Designing an antibody Fv against ribosomal protein uS8

The target is uS8, a protein of the small ribosomal subunit of Mycolicibacterium smegmatis. Its site is largely loop, bordered by strands and helices.

Target sequence: TMTDPIADFLTRLRNANSAYHDEVTLPHSKLKANIAEILKREGYISDYRTEDARVGKSLVVQLKYGPSRERSIAGLRRVSKPGLRVYAKSTNLPRVLGGLGVAIISTSSGLLTDRQAARQGVGGEVLAYVW

Starting Fv: VH: EVQLVQSGAEVKKPGASVKVSCKASGYMIRRSFIHWVRQAPGQGLEWIGGIRTYDGTPKYRRKFQGRVTMTADTSTSTVYMELSSLRSEDTAVYYCTRTAADEDIRVRRYWGQGTLVTVSS VL: DVQVTQSPSSLSASVGDRVTITCRSSQSLPYDVEYYGLSWYLHKPGKAPQLLIYGASRRASGVPDRFSGSGSGTDFTLTISSLQPEDFATYYCLQVDEDDWTFGQGTKVEIK

Structure prediction before any mutation:
């Protein structure tokens, strides 16, 4: 039973990244696509797309590596979990390595990075760290 | 590991500009901050500013705002710092430093060898 | 602007001595996962600065156990438990806040 779809998504990304796969495919959801959009804008993945599947849609994420096989994603950490939610106020948003990484925050305005949330003066649920 | 190699020493007259390069040997400096720090003779370390390499976003210390420009060329793994309207007090050794994360969410910092810029009339 | 003050400005010591350098910031840091906070650097003439401590107390990779950092808020300390010949240098604290860097004025540790 899938009790944490975000944790599953991050695990699939981590595994594919460690194995140097070009792409990873998983069931689509708007939340996962929004996370992928942040990852793309922040330079952690090269692209993502949505494809039709036999049932529903798939999210396909194109992973990013350097010429010497350096991984663009150094690490991923699930923060807020079902059963132990983690929230942060706009005045105390987490910083990941001084801004080298990002925290993905679920806010009333949608998914934002820690920097975007701070700029808009909103807080929310801390979904994940990426670096 | 990644090494940072800076351009050579420069001698400039007051009012001129200098452009110092900082090249990452090996892997591209993607998802890094590159900061520039200088040390004038007999003085301590002074931060000039930094640049986020993946999108080229700079931030400059207020003292240098208007005189400094930092740019990144990701295709050559090189960052540049240009300081204009040079004065004798700008004579210093200029360092670039790269801040990056490892898999264990720990900070690693790498430093260039330094570039001496001498401003004399 | 953040002000960072080191104490002392210089000191003389012998090999084997315990050395303590302090750093006071005019503003405390609100939050850091592993990055913001006070860092300590060692700097020798003709060489690039070397990171010793980050996040106030975390030793950088390859730094010997004799170097330790402590402190929080506005007051921070670097301790060298048993000074070695290679430790004679100038030491700087660095406060990082939102990618803004403020160095202390430095502490020169000289051989007695």
């Amino acid at each position: 039973t899938m009790t944490d779809p975000i944790a599953d998504f991050l695990t699939r990304l981590r595994n594919a990244n460690s194995a140097y796969h070009d792409e990873v495919t998983l069931p689509h959801s708007k939340l996962k696509a929004n996370i992928a959009e942040i990852l793309k804008r922040e330079g952690y993945i090269s692209d993502y797309r949505t494809e039709d599947a036999r049932v529903g849609k798939s999210l396909v994420v194109q992973l990013k590596y350097g010429p010497s096989r350096e991984r663009s994603i150094a690490g991923l950490r699930r923060v807020s979990k079902p059963g132990l939610r983690v929230y942060a106020k706009s005045t105390n948003l987490p910083r990941v390595l001084g801004g080298l990484g990002v925290a993905i925050i679920s806010t009333s305005s949608g998914l934002l990075t820690d920097r975007q949330a701070a700029r808009q003066g909103v807080g929310g649920e801390v979904l994940a760290y990426v670096w | 590991e990644v090494q940072l190699v800076q351009s050579g020493a420069e001698v400039k007259k007051p009012g001129a500009s200098v452009k110092v390069s900082c090249k990452a040997s090996g892997y591209m400096i993607r998802r890094s901050f590159i900061h520039w720090v200088r040390q004038a003779p007999g003085q301590g370390l002074e931060w000039i500013g930094g640049i986020r390499t993946y999108d080229g976003t700079p931030k400059y210390r207020r003292k240098f705002q208007g005189r400094v420009t930092m740019t990144a060329d990701t295709s050559t793994s090189t960052v540049y710092m240009e300081l204009s309207s040079l004065r004798s007090e700008d004579t210093a050794v200029y360092y670039c430093t790269r801040t990056a994360a490892d898999e264990d969410i720990r900070v690693r910092r790498y430093w260039g060898q330094g570039t001496l810029v001498t401003v004399s009339s | 602007d953040v002000q960072v003050t080191q104490s002392p400005s210089s000191l003389s010591a012998s090999v084997g001595d315990r050395v303590t350098i302090t750093c006071r910031s005019s503003q405390s840091l609100p939050y850091d996962v592993e990055y913001y906070g006070l860092s300590w650097y060692l700097h020798k003439p003709g060489k690039a600065p070397q990171l010793l401590i980050y996040g106030a107390s975390r030793r950088a990779s390859g730094v010997p156990d004799r170097f330790s950092g402590s402190g929080s808020g506005t007051d921070f300390t670097l301790t060298i438990s048993s000074l070695q010949p290679e430790d004679f240098a100038t030491y700087y604290c660095l406060q990082v806040d939102e990618d803004d860097w403020t160095f202390g004025q430095g502490t020169k540790v000289e051989i007695k």

The structures and binding effects described here are all computed predictions; none is measured. H: and L: mark the antibody's heavy and light chains, each numbered sequentially, and unprefixed residues are the target's. Each step modifies the baseline, the best design so far, and its substitutions carry forward only if it improves on that baseline.

The first step, L:p.Val33Glu + L:p.Tyr35Leu, replaces a valine against Val96 and Tyr129 and a tyrosine against Leu97 and Gly98. It is expected to reduce affinity. No reliable pose emerges, so the cost of putting charge on a nonpolar patch is only a guess.

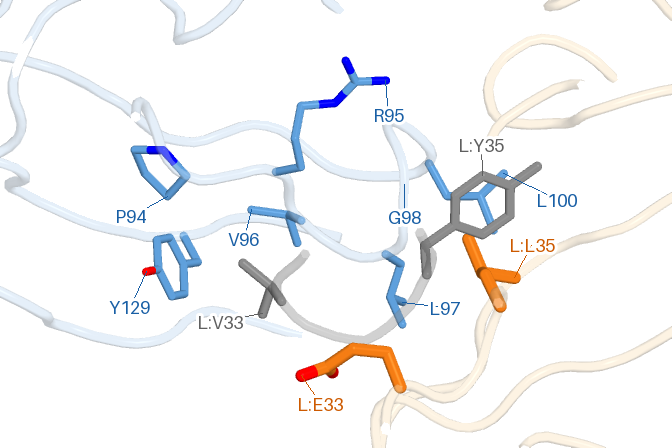
L:p.Val33Glu + L:p.Tyr35Leu near Val96, Leu97 and Tyr129, with old side chains gray, new ones orange and target residues blue. Dashes in these pictures mark polar contacts in a single prediction; some don't hold up in repeat predictions, and the text doesn't count them.

In H:p.Phe33Tyr + H:p.Ile105Leu, the phenylalanine starts on Gly99 and Leu100, the isoleucine on Leu97 and Trp131. The pair is expected to enhance affinity and becomes the baseline. The leucine adds Arg77 while the tyrosine only grazes the target, suggesting better packing at H:105, though neither is tested alone.

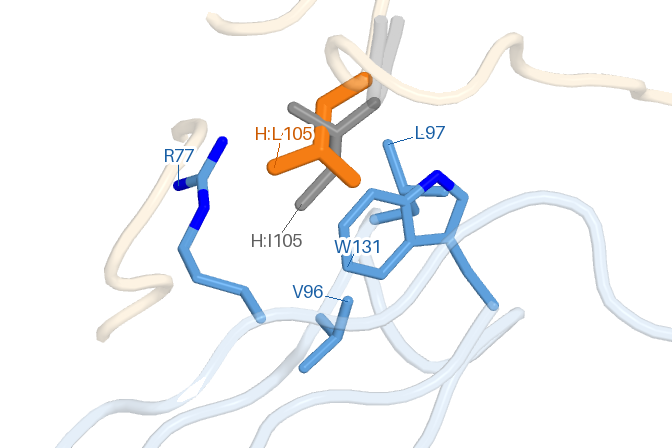
H:p.Ile105Leu among Arg77, Leu97 and Trp131.

Next, H:p.Arg30Tyr + H:p.Asp104Leu changes an arginine brushing Glu70 and Ser72 and an aspartate brushing Trp131. Predicted affinity is essentially unchanged. The tyrosine rests on Ser72 and the leucine finds no lasting partner, so both may be too peripheral to matter.

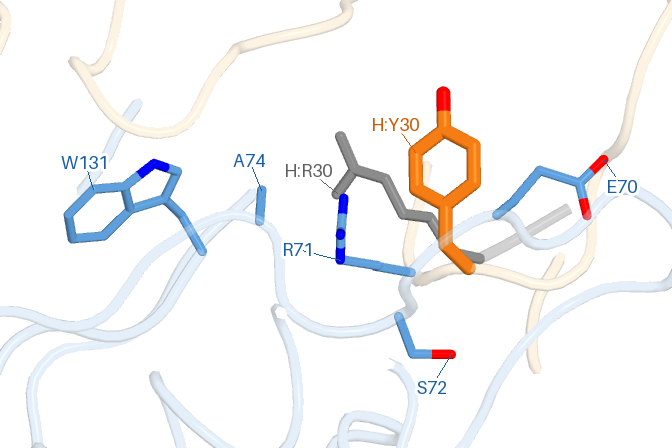
H:p.Arg30Tyr beside Glu70 and Ser72.

H:p.Glu103Tyr + L:p.Tyr31Leu replaces a glutamate skimming Ala74, Gly75 and Trp131 and a tyrosine lying on Asn92 and Pro94. This is expected to reduce affinity greatly. H:Tyr103 hydrogen-bonds to Arg14, but L:Leu31 disengages and the Fv shifts, which may outweigh that gain.

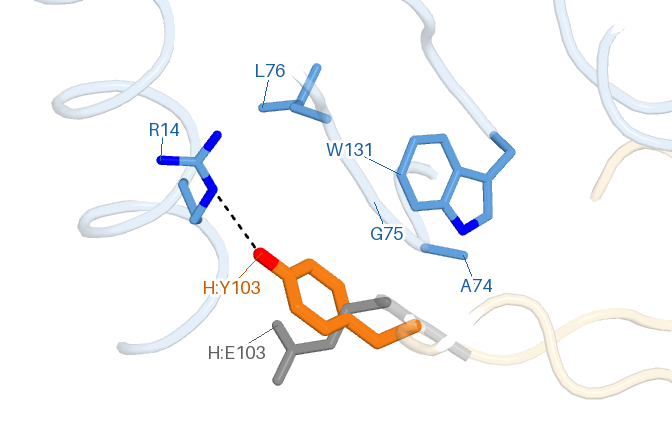
H:p.Glu103Tyr with Arg14, Ala74, Gly75 and Trp131.

With H:p.Arg31Glu + H:p.Val107Phe, the outgoing arginine salt-bridges Glu42, lies against Tyr44 and hydrogen-bonds to the Glu42 and Leu100 backbones; the valine just reaches Leu97. A sharp reduction in affinity is expected. The pose is too uncertain to read, but repulsion between the new glutamate and Glu42 is plausible.

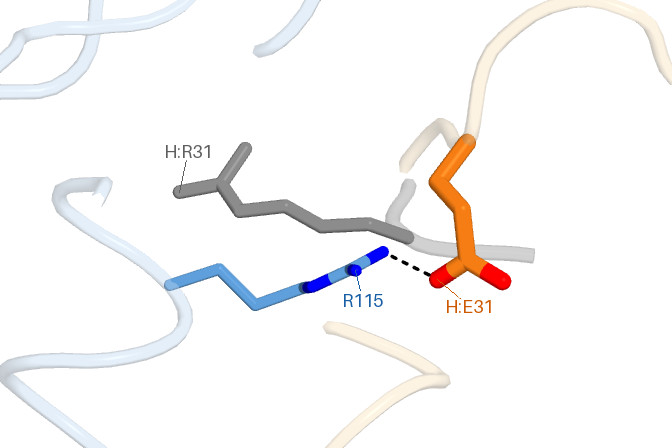
H:p.Arg31Glu with Arg115, the old binder overlaid on the new pose.

H:p.Asp104Trp + H:p.Leu105Val + L:p.Glu98Tyr alters the aspartate near Trp131, the leucine on Arg77, Leu97 and Trp131, and a glutamate paired with Arg115. Affinity is expected to stay about level. In a shifted pose, the tryptophan meets Leu100 and the tyrosine hydrogen-bonds to Asp114, while the valine keeps only Leu97. Gains and losses seem to cancel.

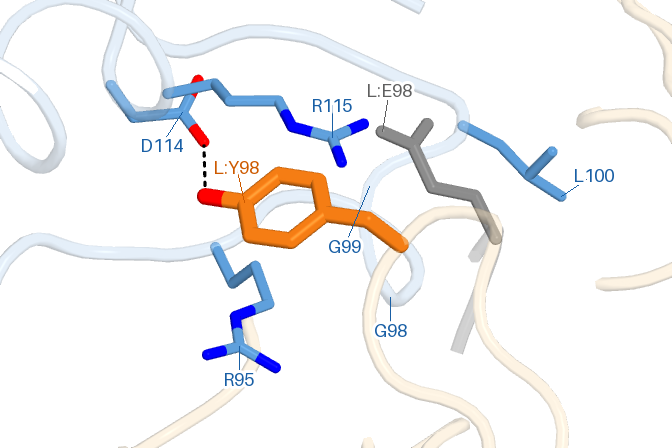
L:p.Glu98Tyr among Arg95, Asp114 and Arg115.

Before H:p.Ile29Ala + L:p.Asp32Phe + L:p.Asp99Glu, the isoleucine grazes Glu70, L:Asp32 touches Arg95 and hydrogen-bonds to the Gly98 backbone, and L:Asp99 pairs with Arg115. The combination is expected to enhance affinity and is kept. The alanine's backbone bonds to Ser72, the phenylalanine lies on Arg95, and the glutamate adds packing to the Arg115 salt bridge. Any of these could contribute.

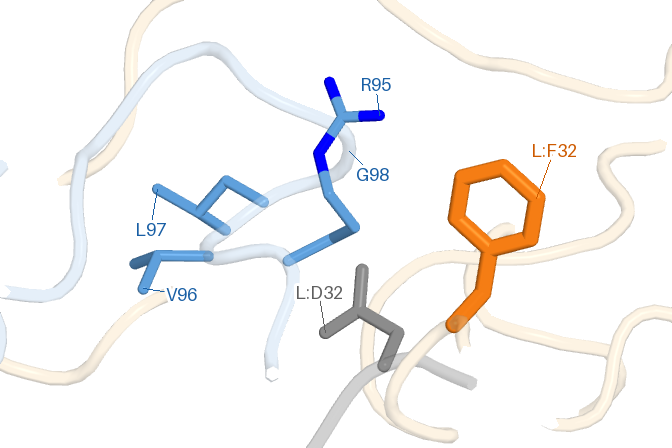
L:p.Asp32Phe beside Arg95 and Gly98.

Both residues replaced in H:p.Tyr33Ile + H:p.Thr99Leu sit against Leu100. Enhanced affinity is expected, making this the baseline. The new side chains keep that partner, and their aliphatic surfaces probably suit a leucine better than hydroxyl-bearing ones do.

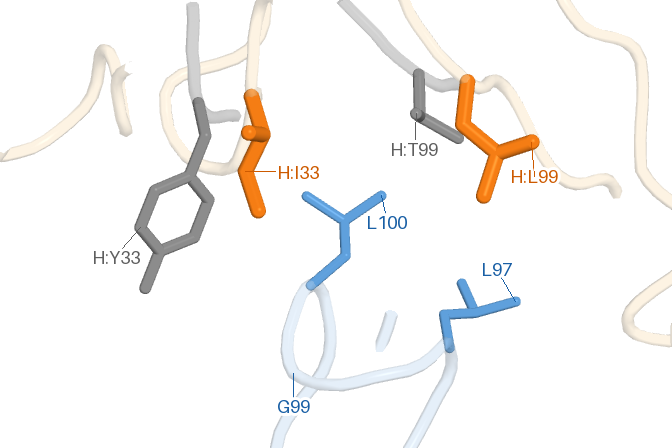
H:p.Tyr33Ile + H:p.Thr99Leu near Leu97, Gly99 and Leu100.

H:p.Arg30Trp + L:p.Val33Tyr exchanges a now unengaged arginine and a valine nestled against Pro94, Val96 and Tyr129, its backbone bonded to that of Arg95. The step is expected to reduce affinity. The tryptophan covers Lys64 through Pro67 and the tyrosine reaches Arg77, but the pose moves and L:33 loses Pro94, Val96 and the backbone bond. Tyrosine may be too bulky there.

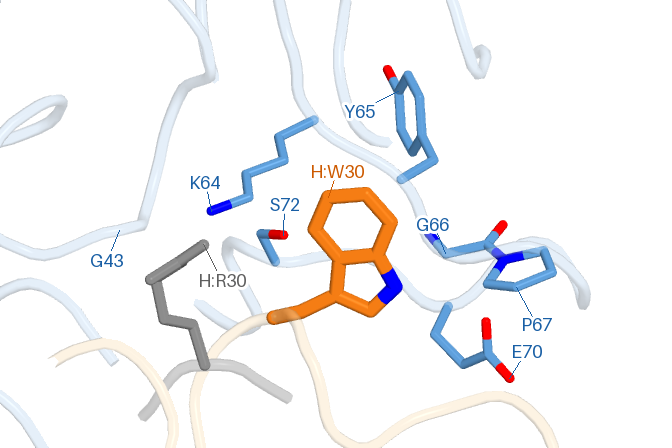
H:p.Arg30Trp alongside Lys64, Tyr65, Gly66 and Pro67.

In H:p.Ala101Val + L:p.Glu99Asp, the alanine initially touches Leu97 and the glutamate pairs with Arg115. Expected affinity falls. The valine adds Trp131, but the shorter aspartate loses Arg115. Reach may matter, although aspartate makes that bridge in earlier designs.

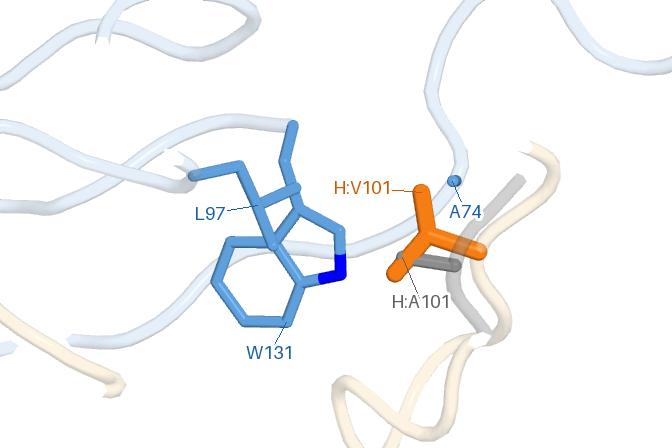
H:p.Ala101Val near Leu97 and Trp131.

H:p.Tyr27His + H:p.Tyr54Asp + L:p.Glu34Trp takes H:Tyr27 from Gly66, Pro67 and Glu70, H:Tyr54 from the edge of Arg115, and L:Glu34 from a salt bridge with Arg77. Together they are expected to reduce affinity substantially. The aspartate pairs with Arg115 but approaches the like-charged Glu42, the histidine disengages, and the tryptophan lies on Arg77 and Tyr129. The shifted pose also breaks the L:Val33 backbone bond, so several causes are possible.

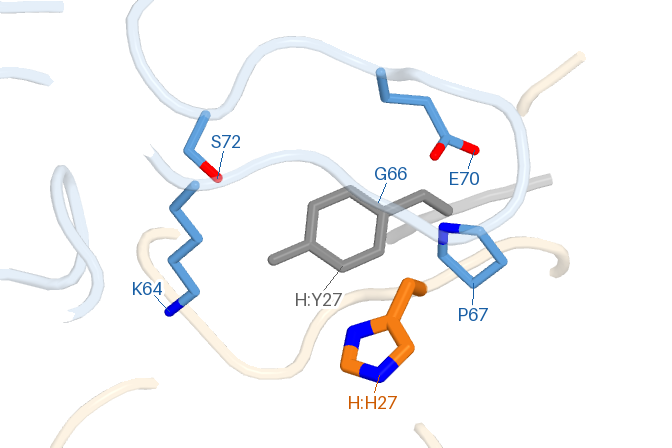
H:p.Tyr27His with Gly66, Pro67 and Glu70.

H:p.Arg30Thr + H:p.Tyr54His + L:p.Leu29Val changes residues that make little contact beyond the tyrosine's brush with Arg115. This set is expected to enhance affinity and carries forward. The threonine touches Lys64 and hydrogen-bonds to Ser72, and the histidine settles on Glu42 and Gly43. These contacts are the likelier explanation, since the valine stays off the target.

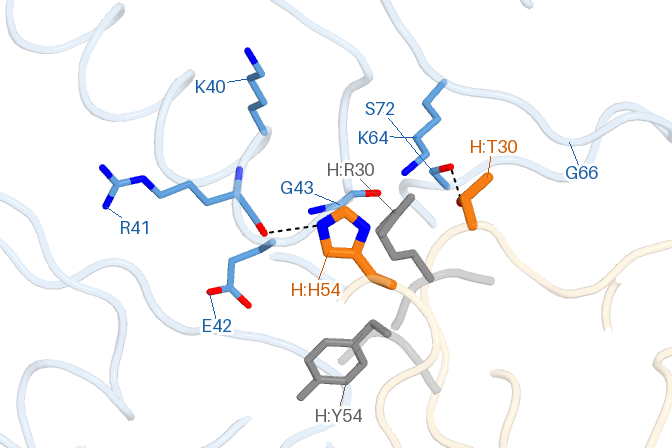
H:p.Arg30Thr + H:p.Tyr54His near Glu42, Gly43, Lys64 and Ser72.

H:p.Asp102Gly + L:p.Val33Ile replaces an aspartate whose backbone bonds to Trp131, plus the valine on Pro94, Val96 and Tyr129. Affinity is expected to drop steeply. The isoleucine packs broadly, but the glycine loses the Trp131 bond and the Fv moves. Glycine's flexibility may unsettle the third heavy-chain loop.

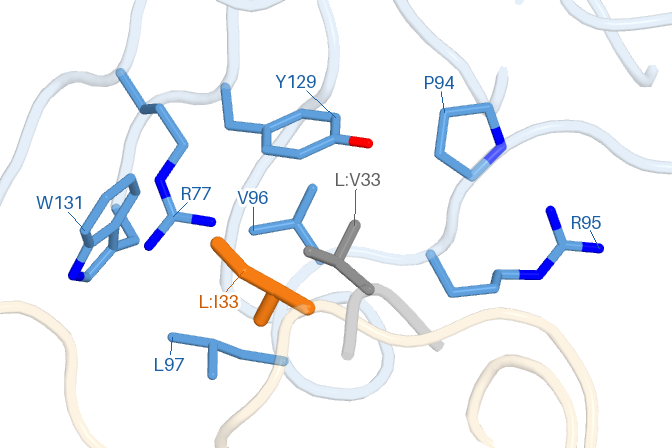
L:p.Val33Ile among Val96, Leu97, Tyr129 and Trp131.

H:p.Asp102Gly + L:p.Glu34Asp changes that same Trp131 partner and shortens the glutamate paired with Arg77. It too is expected to reduce affinity greatly, and no dependable pose results. Suspicion falls on the shared glycine, though no variant isolates it.

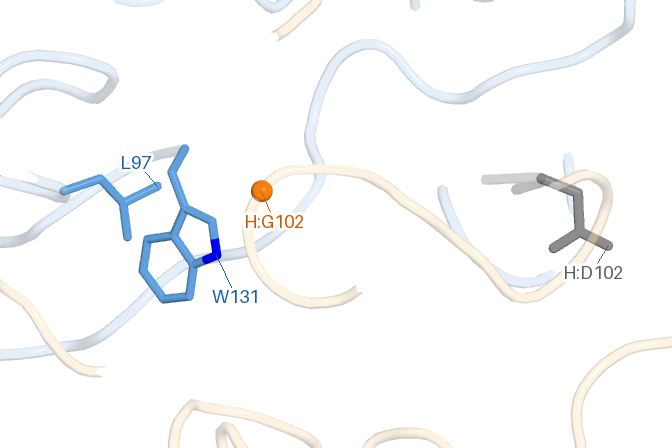
H:p.Asp102Gly with Leu97 and Trp131, the old binder overlaid on the new pose.

H:p.Arg31Lys + L:p.Glu34Tyr + L:p.Glu99Asn involves the arginine bonded to Glu42, Tyr44 and Leu100, the glutamate paired with Arg77, and another now only skimming Arg95, Gly98 and Gly99. Reduced affinity is expected. Lysine keeps the Glu42 salt bridge but lacks the hydrogen bonds, probably because an amine cannot match arginine's spread of donors. The tyrosine trades the Arg77 salt bridge for a hydrogen bond and packing, and the asparagine remains marginal.

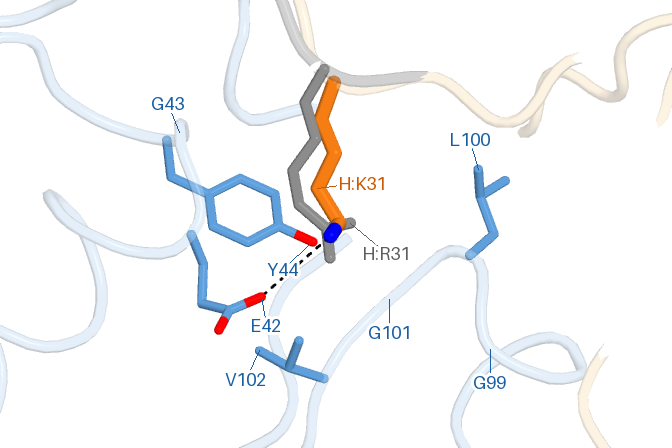
H:p.Arg31Lys beside Glu42, Tyr44 and Leu100.

In H:p.Tyr27Ile + H:p.Arg31Leu + H:p.Leu105Met, that arginine changes along with the tyrosine on Glu70 and the leucine on Leu97 and Trp131. The trio is expected to reduce affinity. The isoleucine and methionine retain those partners, while H:Leu31 merely rests on Gly43 and Tyr44. Losing the arginine's polar network is the likely cost.

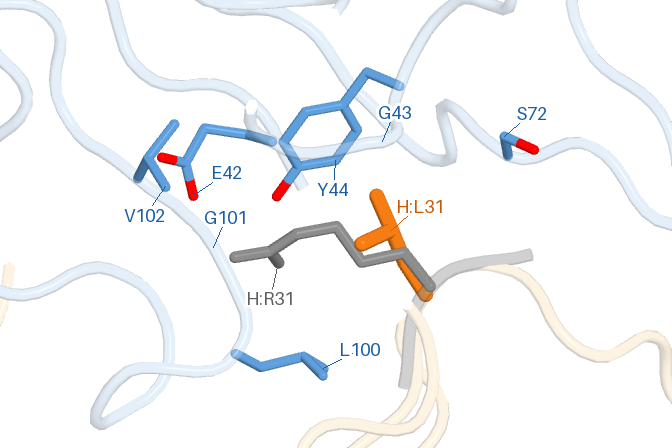
H:p.Arg31Leu near Glu42, Gly43 and Tyr44.

H:p.Leu105Val + L:p.Glu98Gln trims the leucine on Leu97 and Trp131 and neutralizes a glutamate grazing Arg95. Little change in affinity is expected, so the baseline stands. The valine gives up Leu97 while the glutamine settles against Arg95, perhaps an even trade.

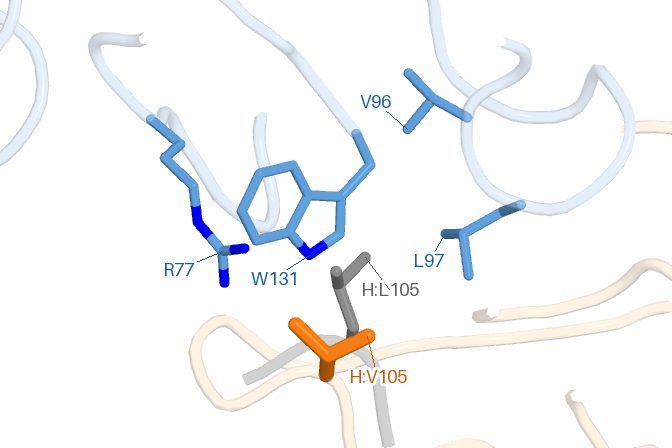
H:p.Leu105Val beside Leu97 and Trp131.

The best design comes from the twelfth step and is expected to have greatly enhanced affinity over the start, with a confidently modelled interface. It carries H:p.Ile29Ala + H:p.Arg30Thr + H:p.Phe33Ile + H:p.Tyr54His + H:p.Thr99Leu + H:p.Ile105Leu + L:p.Leu29Val + L:p.Asp32Phe + L:p.Asp99Glu.

Final Fv: VH: EVQLVQSGAEVKKPGASVKVSCKASGYMATRSIIHWVRQAPGQGLEWIGGIRTHDGTPKYRRKFQGRVTMTADTSTSTVYMELSSLRSEDTAVYYCTRLAADEDLRVRRYWGQGTLVTVSS VL: DVQVTQSPSSLSASVGDRVTITCRSSQSVPYFVEYYGLSWYLHKPGKAPQLLIYGASRRASGVPDRFSGSGSGTDFTLTISSLQPEDFATYYCLQVDEEDWTFGQGTKVEIK

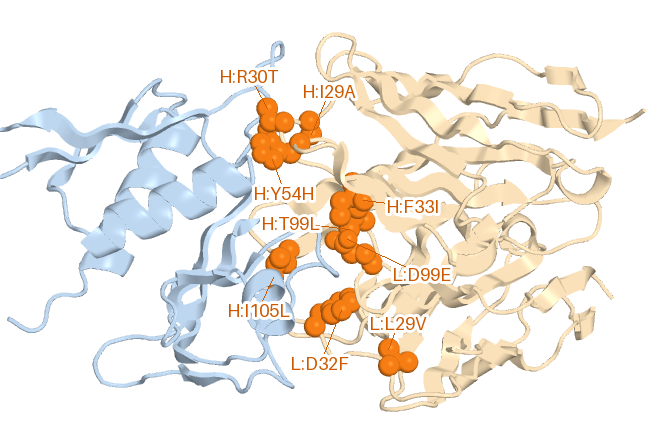
The final complex, target pale blue and Fv pale orange, with side chains that differ from the start as orange spheres.

For this target, the predictions favor aliphatic packing surrounded by well-placed polar contacts. That means H:Ile33 and H:Leu99 on Leu100, H:Leu105 on Leu97 and Trp131, and a compact L:Val33 against Val96 and Tyr129. Around them, they favor H:Arg31 for its network with Glu42, Tyr44 and Leu100, L:Glu34 opposite Arg77, a small hydroxyl-bearing H:Thr30 at Ser72, and the rings of H:His54 on Glu42 and L:Phe32 on Arg95. They disfavor replacing H:Arg31, glycine at H:102, charge or bulk at L:33, and new contacts bought at the expense of backbone hydrogen bonds. Because every step combines substitutions, each single-position preference remains an inference.